A lysine stands on a helix at one end of our site, its long, positively charged side chain close to a proline-containing loop. From there, a strip of mostly greasy residues leads toward a histidine and some acidic side chains. The target is a phage tail assembly chaperone from Methylomagnum ishizawai, possibly just one domain of it, and our design is an 87-residue minibinder. Every structure and binding effect we discuss is computed, not measured.

Here is the target: MPETTLSIGAVDFAFTVDHTAINTFLNDTTPADKIGPAFNFVMGCVAPDQKAALKNALTSGGEIKGILALQVAGTLVEEGADTVKVAVKKPKPKPSA

Here is the starting design: SLAATGYILTEEQVAALTPDERAIAIMNAQAMIFLKKLAVRYYSKMLEEAIAEGDKKSAREYRRIVKTNTRELNEYIDFLNLLLAAA

Computed backbone of the complex, before any changes:
């Protein structure tokens, strides 16, 4: 259950990425439909309570911000591939947090 | 239009594109290059892991996937260069 945190539009989003999600994204992508699979992948990996906020960050007027969606998806693939082999050591929780 | 499909066009088809169509085709080619590079890097890591685990069946499959994506990446790079030269 490795978690990756990305800042998008000054908001921190938590993602959980596994190899199944990565494989689905990379296999669903076609020359004619690149943005949809990227968006679906990113939305499927984000913490459930952050889905609405992420959708707002990745859309404008009901349309997906395609470049941003691709950039986020790419970052998650790179981080997800690395974190599966190596556990990321978490910072110690602060007492008041 | 053919420029909006994201598929590789022939030299003759590229020559027939308007400037707006060529800009769309360039953007699509760049996105495909990005995605193919991502696939090559990801599946190369999976290949390394399969080899380290002694999983010969997975290693053989990942090696094939890396080869296919690398070929397609090079094809899209050539296509992008054709589009840029036509501008």
């Amino acid at each position: 259950m490795p978690e990756t945190t990305l800042s998008i539009g000054a908001v921190d989003f938590a993602f959980t990425v596994d190899h199944t999600a990565i494989n689905t994204f990379l296999n669903d992508t076609t020359p004619a439909d690149k943005i949809g699979p990227a968006f679906n992948f990113v939305m499927g990996c984000v913490a459930p309570d952050q889905k609405a906020a992420l959708k707002n960050a990745l859309t404008s007027g009901g349309e997906i911000k395609g470049i941003l969606a691709l950039q986020v998806a790419g970052t998650l693939v790179e981080e997800g591939a690395d974190t599966v082999k190596v556990a990321v050591k978490k910072p110690k929780p602060k007492p008041s947090a | 239009s053919l420029a909006a499909t994201g598929y590789i066009l022939t030299e003759e088809q590229v020559a027939a594109l308007t400037p707006d169509e060529r800009a769309i085709a360039i953007m699509n080619a760049q996105a495909m290059i990005f995605l193919k590079k991502l696939a090559v890097r990801y599946y190369s890591k999976m290949l390394e892991e399969a080899i380290a685990e002694g999983d010969k069946k997975s290693a053989r499959e990942y090696r094939r996937i890396v080869k296919t994506n690398t070929r397609e990446l090079n094809e899209y790079i050539d296509f992008l260069n054709l589009l840029l030269a036509a501008a």

That lysine is the target's Lys34, and the proline is its Pro31. The binder lays its second helix along the site, while its N-terminal loop meets the target's Pro31 and Ala32. All edits are to the binder, and each candidate is built on and compared with the baseline, the best design so far.

## Candidate 1

For A31Q+Y42F+E53N, the binding outlook is predicted to be positive. In the second helix, Ala31 reaches only the target's Lys34, while the longer glutamine also reaches Leu70. Phe42 gives up the tyrosine's hydrogen bond to the target's His19 and its contact with Val77, but stays against His19, Ile22, Leu26 and Ala81. Position 53 has no steady partner either way. We cannot divide the credit, and all three edits enter the baseline.

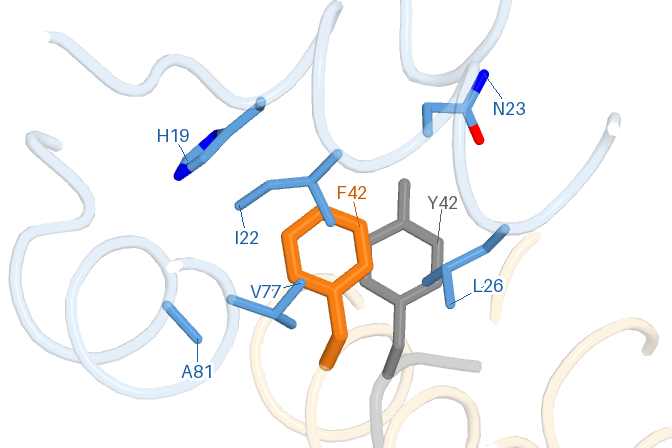
Y42F, with the old side chain in gray, the new one in orange, and target residues including His19, Ile22 and Leu26 in blue. The close-ups each come from a single predicted structure, whose polar contacts are dashed; the text counts only contacts that most of the models share.

## Candidate 2

Y7E+Y43L+S58F sends predicted affinity sharply down. In the baseline, the binder's loop residue Tyr7 rests on the target's Pro31 and Ala32, and Tyr43 hydrogen-bonds to the target's Asn23 while covering Leu26. Ser58, in the third helix, has no steady contact. The candidate cannot be placed reliably on the target, so we have no new contacts to read. Losing both aromatic rings is a plausible cause.

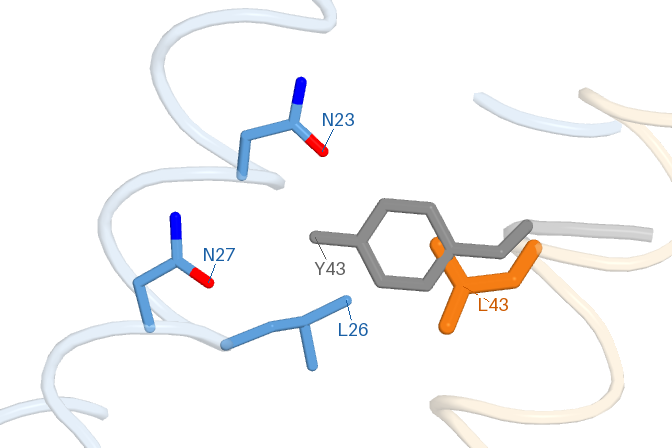
Y43L beside the target's Asn23, Leu26 and Asn27.

## Candidate 3

According to the prediction, N28H makes the binder no better or worse at holding the target. Asn28, early in the second helix, only grazes the target's Lys34, whereas histidine forms a hydrogen bond with it. An exposed bond must compete with water, which may explain the lack of gain here. The baseline keeps asparagine.

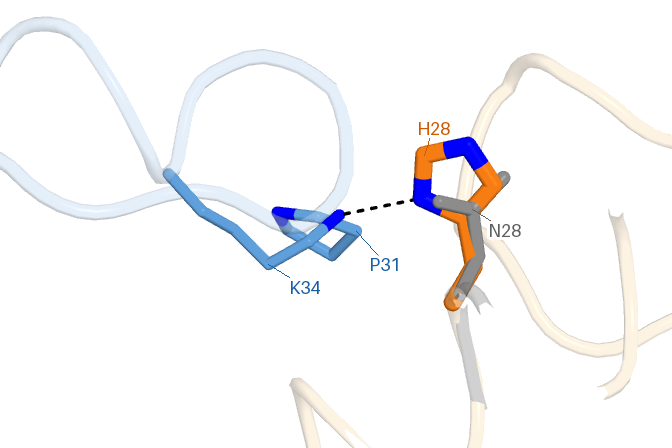
N28H near the target's Pro31 and Lys34.

## Candidate 4

With N28W+M32R, computed binding comes out far weaker than for the baseline. The binder's Asn28 skims the target's Lys34, and Met32 lies against both Pro31 and Lys34. No trustworthy arrangement emerges for their replacements. Tryptophan may be too bulky, or arginine may be repelled by the lysine; this candidate cannot tell us which.

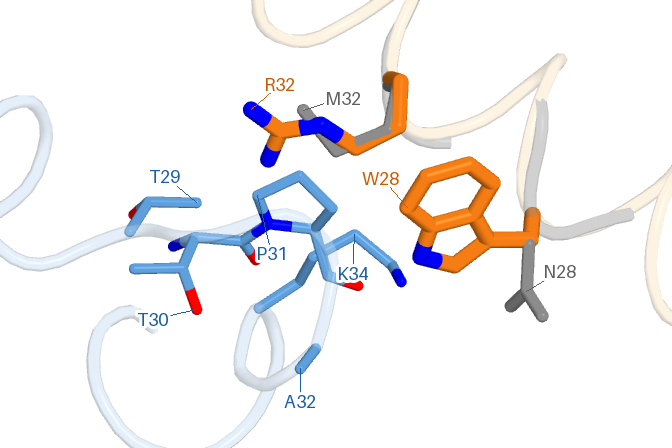
N28W+M32R laid onto the earlier design's pose, near the target's Pro31, Ala32 and Lys34.

## Candidate 5

The predicted outlook for Y43S is strongly negative. The binder's tyrosine offers its hydroxyl to the target's Asn23 and its ring to Leu26, and serine keeps neither contact. The binder's Phe42 now touches Asn23, without making up the loss. Serine has a hydroxyl too, but presumably carries it much too close to the backbone.

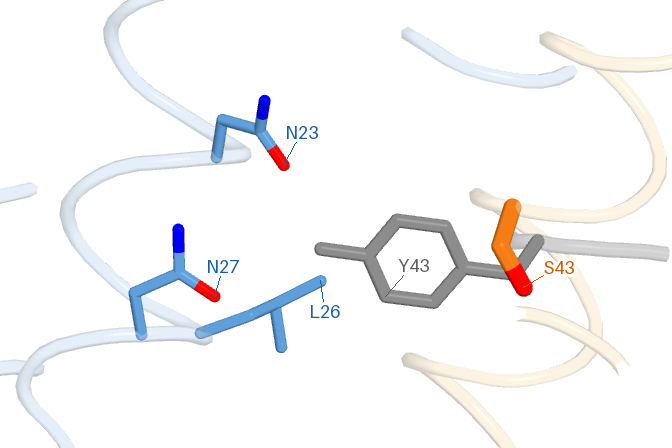
Y43S facing the target's Asn23, Leu26 and Asn27.

## Candidate 6

G6T+K45I brings a steep fall in predicted affinity. In the binder's loop, Gly6 brushes the target's Pro31 and Lys34, and threonine brushes only Pro31. On the helix, Ile45 adds the target's Val84 and Lys85 to the lysine's contact with Ala81.

Elsewhere, the binder's Thr5 loses its backbone hydrogen bond to the target's Ala32, and the binder's Leu38 leaves the target's Glu78. The loop may need glycine's flexibility, though neither edit is tested alone.

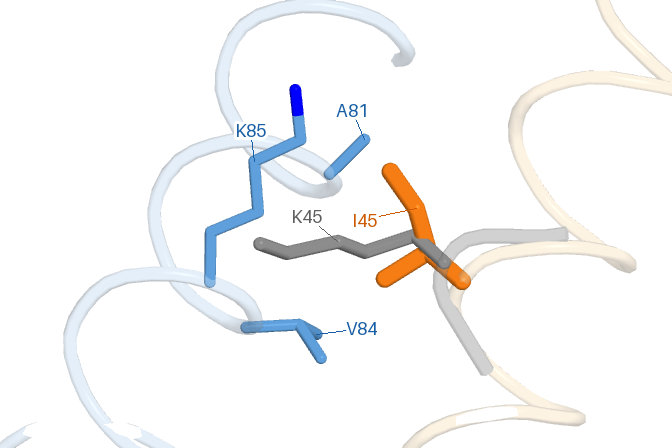
K45I alongside the target's Ala81, Val84 and Lys85.

## Candidate 7

The prediction says F42Y+M46R leaves the binder's hold about the same. Tyr42 regains its hydrogen bond to the target's His19 and trades Ala81 for Val77. Arg46 touches His19, as methionine does, and also hydrogen-bonds to it. Meanwhile the binder's Phe34 loses the target's Gly74. Extra bonding to this histidine brings no net benefit, and the baseline stands.

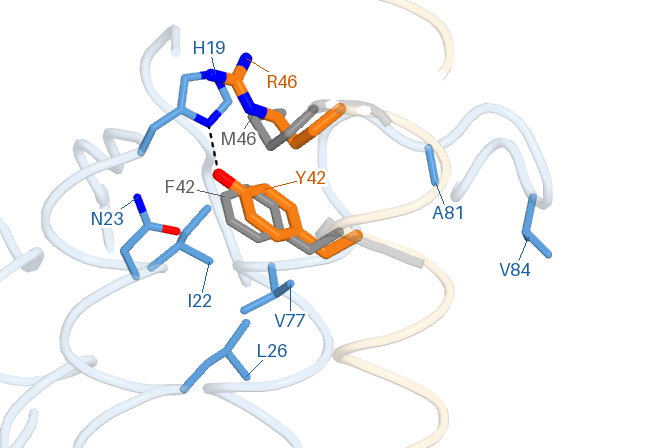
F42Y+M46R with the target's His19, Ile22, Leu26 and Val77.

## Candidate 8

With F42L, modelled binding is far weaker than the baseline's. The binder's phenylalanine spans the target's His19, Ile22, Leu26 and Ala81, and with leucine the complex has no dependable geometry. Since tyrosine is also tolerated here, the likely requirement is a broad aromatic ring, which a smaller greasy side chain cannot replace.

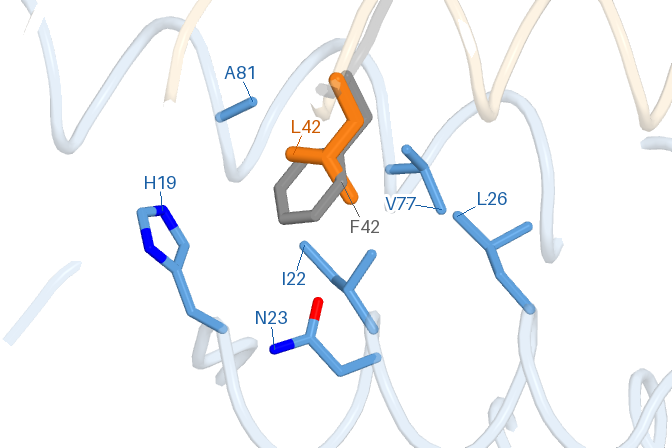
F42L among the target's His19, Ile22, Leu26 and Ala81.

## Candidate 9

Y76V has a very poor predicted binding outlook. Tyr76, in the binder's third helix, makes only glancing contact with the target's Pro31, and valine makes no steady contact. That seems too little to explain the drop. However, the backbone bond from the binder's Thr5 to the target's Ala32 disappears again, so the tyrosine may help hold the binder's loop in place.

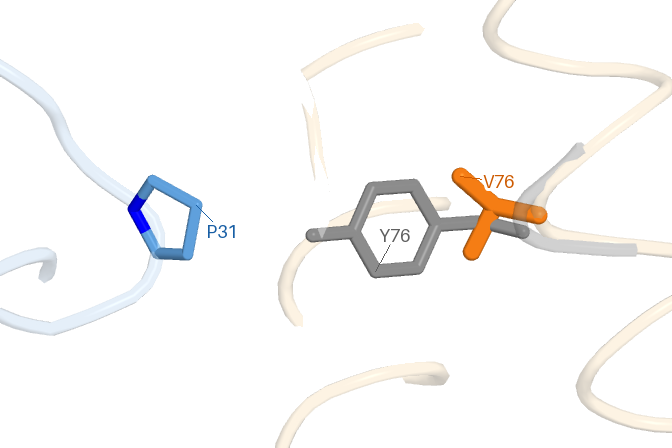
Y76V near the target's Pro31.

## Candidate 10

For M32N+L35I, predicted affinity goes up. The binder's Asn32 keeps methionine's contacts with the target's Pro31 and Lys34 and adds a hydrogen bond to the Pro31 backbone. Ile35, like leucine, meets the target's Phe25 and Lys34, but exchanges Leu70 for Thr29.

The gain comes even though the binder's Leu38 loses the target's Glu78, and its Glu49 loses firm contact with Val84. A short amide and a branched side chain may fit the target's loop more closely. Both edits join the baseline.

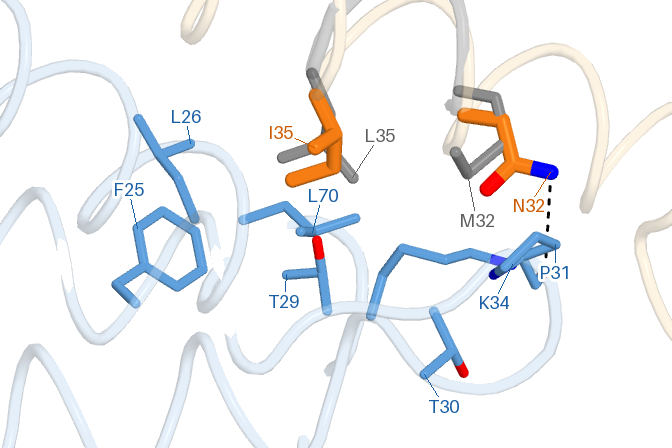
M32N+L35I against the target's Phe25, Thr29, Pro31 and Lys34.

## Candidate 11

According to the prediction, E49Q neither helps nor harms the binder's hold. Farther along the second helix, Glu49 lightly touches the target's His19, Val84 and Lys85, and glutamine is just as tentative with His19, Ala81 and Val84. The binder's Arg41 also stops resting against the target's Glu78. The charge at position 49 seems to matter little, and we keep glutamate.

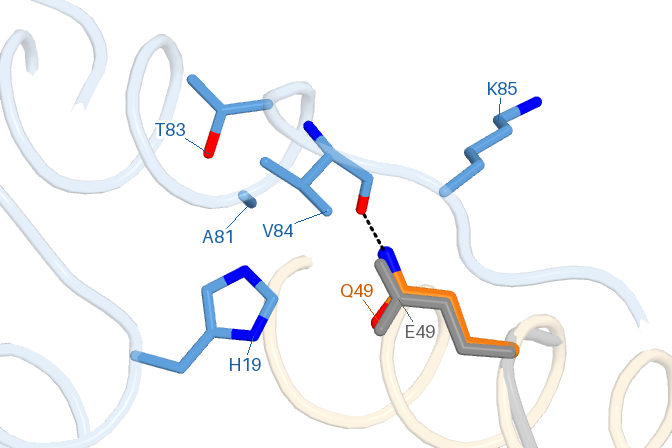
E49Q near the target's His19, Ala81, Val84 and Lys85.

## Candidate 12

With A39E+E49H, binding is expected to be weaker than for the baseline. The binder's position 39 contacts the target's Leu26 as either alanine or glutamate, while His49 settles more firmly than glutamate against the target's Val84 and Lys85. The contacts alone do not explain the loss. One possibility is the cost of pressing a charged group against leucine.

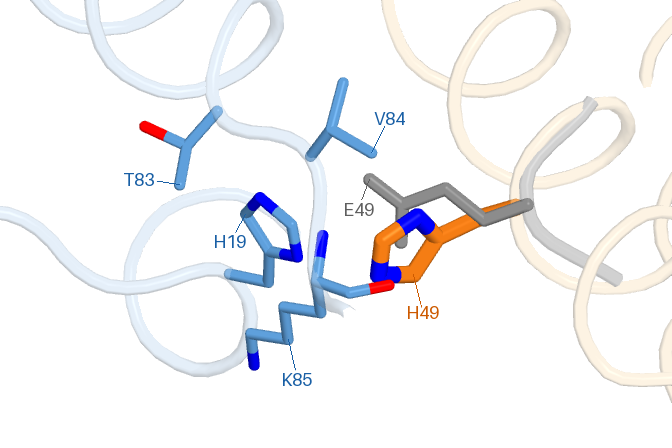
E49H beside the target's His19, Val84 and Lys85.

## Candidate 13

The computed outlook for Y43F is negative. The ring still covers the target's Leu26 and touches Asn23, but cannot hydrogen-bond to it. Elsewhere, the binder's Asn32 switches its bond from the target's Pro31 backbone to Lys34, Asn28 loses the bond it has to that lysine in this baseline, and Leu38 regains the target's Glu78. Only a hydroxyl is removed, so tyrosine's bond to Asn23 probably helps seat the helix.

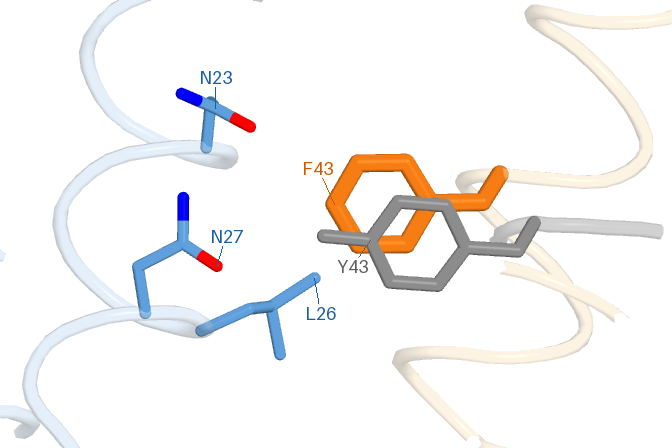
Y43F next to the target's Asn23, Leu26 and Asn27.

## Candidate 14

N28H, on the present baseline, raises predicted affinity. Like the asparagine, the binder's His28 hydrogen-bonds to the target's Lys34, but its ring also leans on the target's Ala32. The binder's Gln31 and Asn32 now bond to that lysine too, surrounding its charge with polar partners.

This edit is neutral in candidate 3, whose baseline lacks M32N+L35I, so its value appears to depend on those neighbors. His28 goes into the baseline.

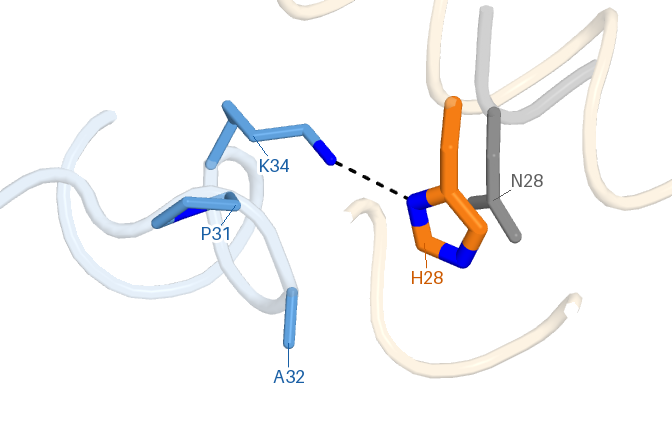
N28H with the target's Pro31, Ala32 and Lys34.

## Candidate 15

By the prediction, Q31E+N53E leaves the binder holding the target about as well as before. Glu31 replaces glutamine's hydrogen bond to the target's Lys34 with a salt bridge and stays against Lys34 and Leu70. Position 53 still has no steady partner. The cost of pulling water off a charged group may offset the attraction, and the baseline is unchanged.

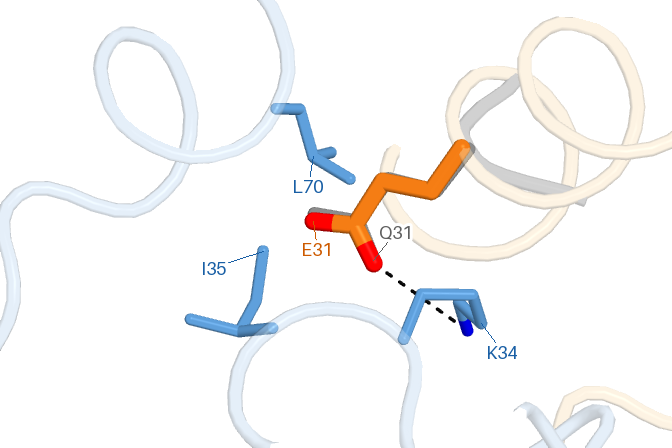
Q31E beside the target's Lys34, Ile35 and Leu70.

## Candidate 16

With Y7A+Y43Q+K45D, modelled binding falls below the baseline's. Ala7 only skims the target's Pro31, where tyrosine rests firmly, and Gln43 loses the target's Asn23 and Leu26. Asp45 exchanges lysine's contact with the target's Ala81 for a salt bridge to Lys85. The new charge pair does not rescue the candidate, and the other results at position 43 make that edit a likely contributor.

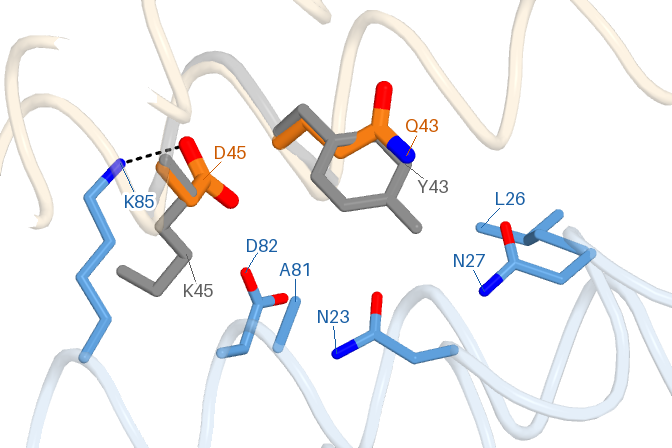
Y43Q+K45D with the target's Asn23, Leu26, Ala81 and Lys85.

## Candidate 17

For I35L+E61Q, the predicted outlook is unfavorable. Leu35 keeps isoleucine's contacts with the target's Phe25, Thr29 and Lys34 and adds Leu70, so no lost contact explains the result. Position 61, in the binder's third helix, has no steady partner in either form. Isoleucine's shape may simply fit better, though an indirect effect of E61Q remains possible.

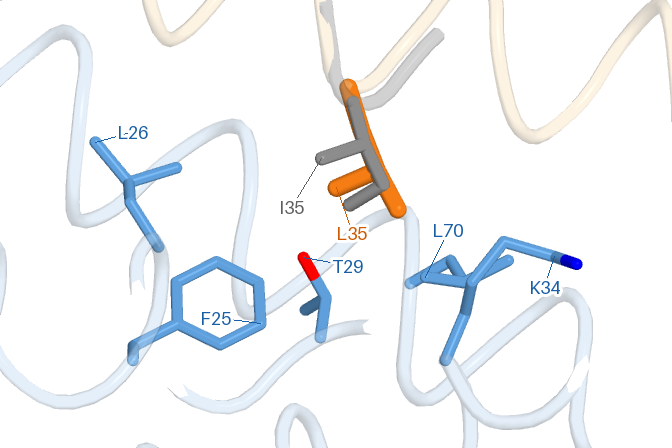
I35L among the target's Phe25, Thr29, Lys34 and Leu70.

## Candidate 18

N53E leaves predicted affinity flat. Neither side chain at this position in the second helix makes steady contact with the target. This suggests that E53N contributes little to candidate 1, and that Q31E is roughly neutral in candidate 15. We keep asparagine.

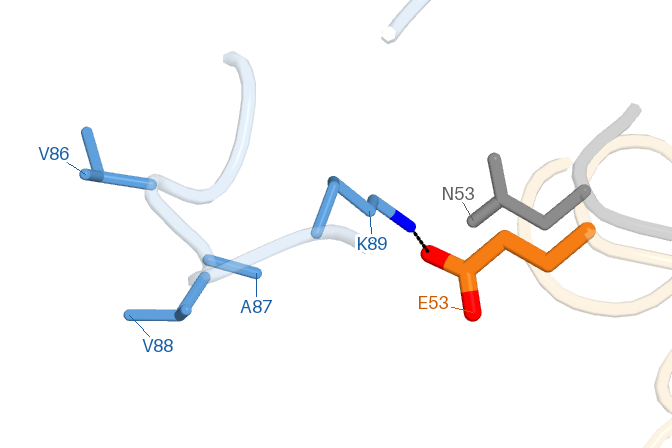
N53E with the target's Val86, Ala87, Val88 and Lys89.

## Candidate 19

According to the prediction, A4L+Y43F+S58T makes the binder worse at holding the target. In the binder's loop, Leu4 loses alanine's faint contact with the target's Ala32, and position 58 remains without a steady partner. Phe43 keeps the target's Leu26 but loses the bond to Asn23. Because Y43F also does worse alone, it is the leading suspect.

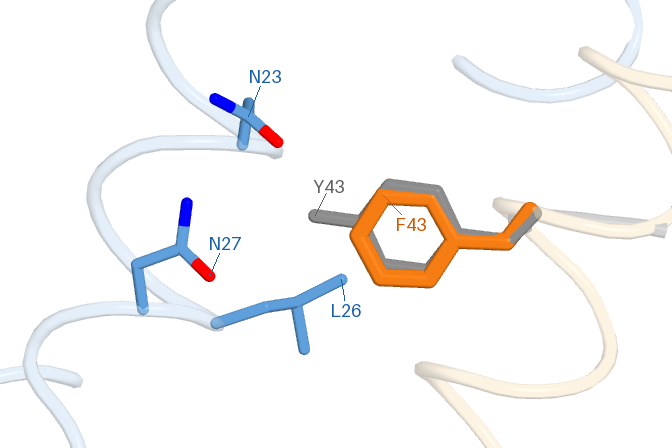
Y43F shown with the target's Asn23, Leu26 and Asn27.

## The design we arrive at

The best design is candidate 14, which carries N28H+A31Q+M32N+L35I+Y42F+E53N. It is predicted to bind far better than the start, with a confidently modelled interface.

Here is its sequence: SLAATGYILTEEQVAALTPDERAIAIMHAQQNIFIKKLAVRFYSKMLEEAIANGDKKSAREYRRIVKTNTRELNEYIDFLNLLLAAA

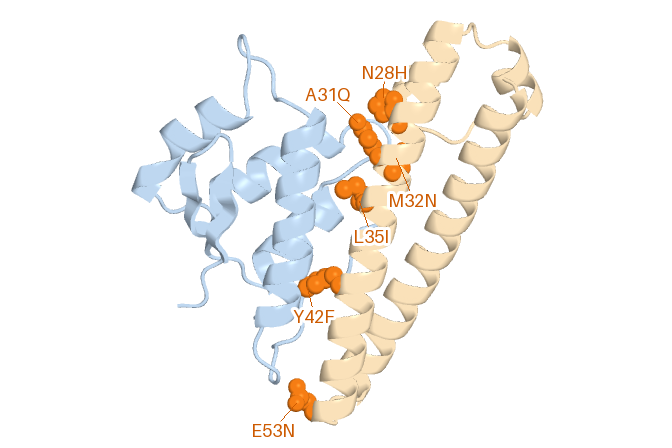
The whole final complex, with the target in pale blue, the binder in pale orange, and side chains that differ from the start as orange spheres.

## What this target wants

Around the target's Lys34, the predictions favor neutral hydrogen-bonding partners: the binder's His28, Gln31 and Asn32, with Asn32 also bonding to the target's Pro31 backbone. Glutamate is tolerated at position 31, but tryptophan at 28 together with arginine at 32 is best avoided.

Along the middle, they favor nonpolar side chains, with the binder's Ile35 against the target's Phe25 and Thr29, and a small Ala39 against Leu26. The binder's Phe34 and Leu38 cover the target's Leu70, Gly74 and Val77, and its Arg41 pairs with Glu78, though none of these three is varied here.

The clearest predicted preferences are aromatic. The binder's position 42 wants phenylalanine or tyrosine over the target's His19, Ile22 and Leu26. Position 43 wants tyrosine, with its ring on Leu26 and its hydroxyl on Asn23. Avoid shrinking either.

Finally, the predictions favor preserving the backbone bond from the binder's Thr5 to the target's Ala32, which argues for keeping Tyr76 and probably Gly6 and Tyr7. Extra contacts from positions 45, 46 and 49 bring no predicted gain in the combinations tried, so this target seems to reward close fit around its lysine and under those aromatic rings more than a longer interface.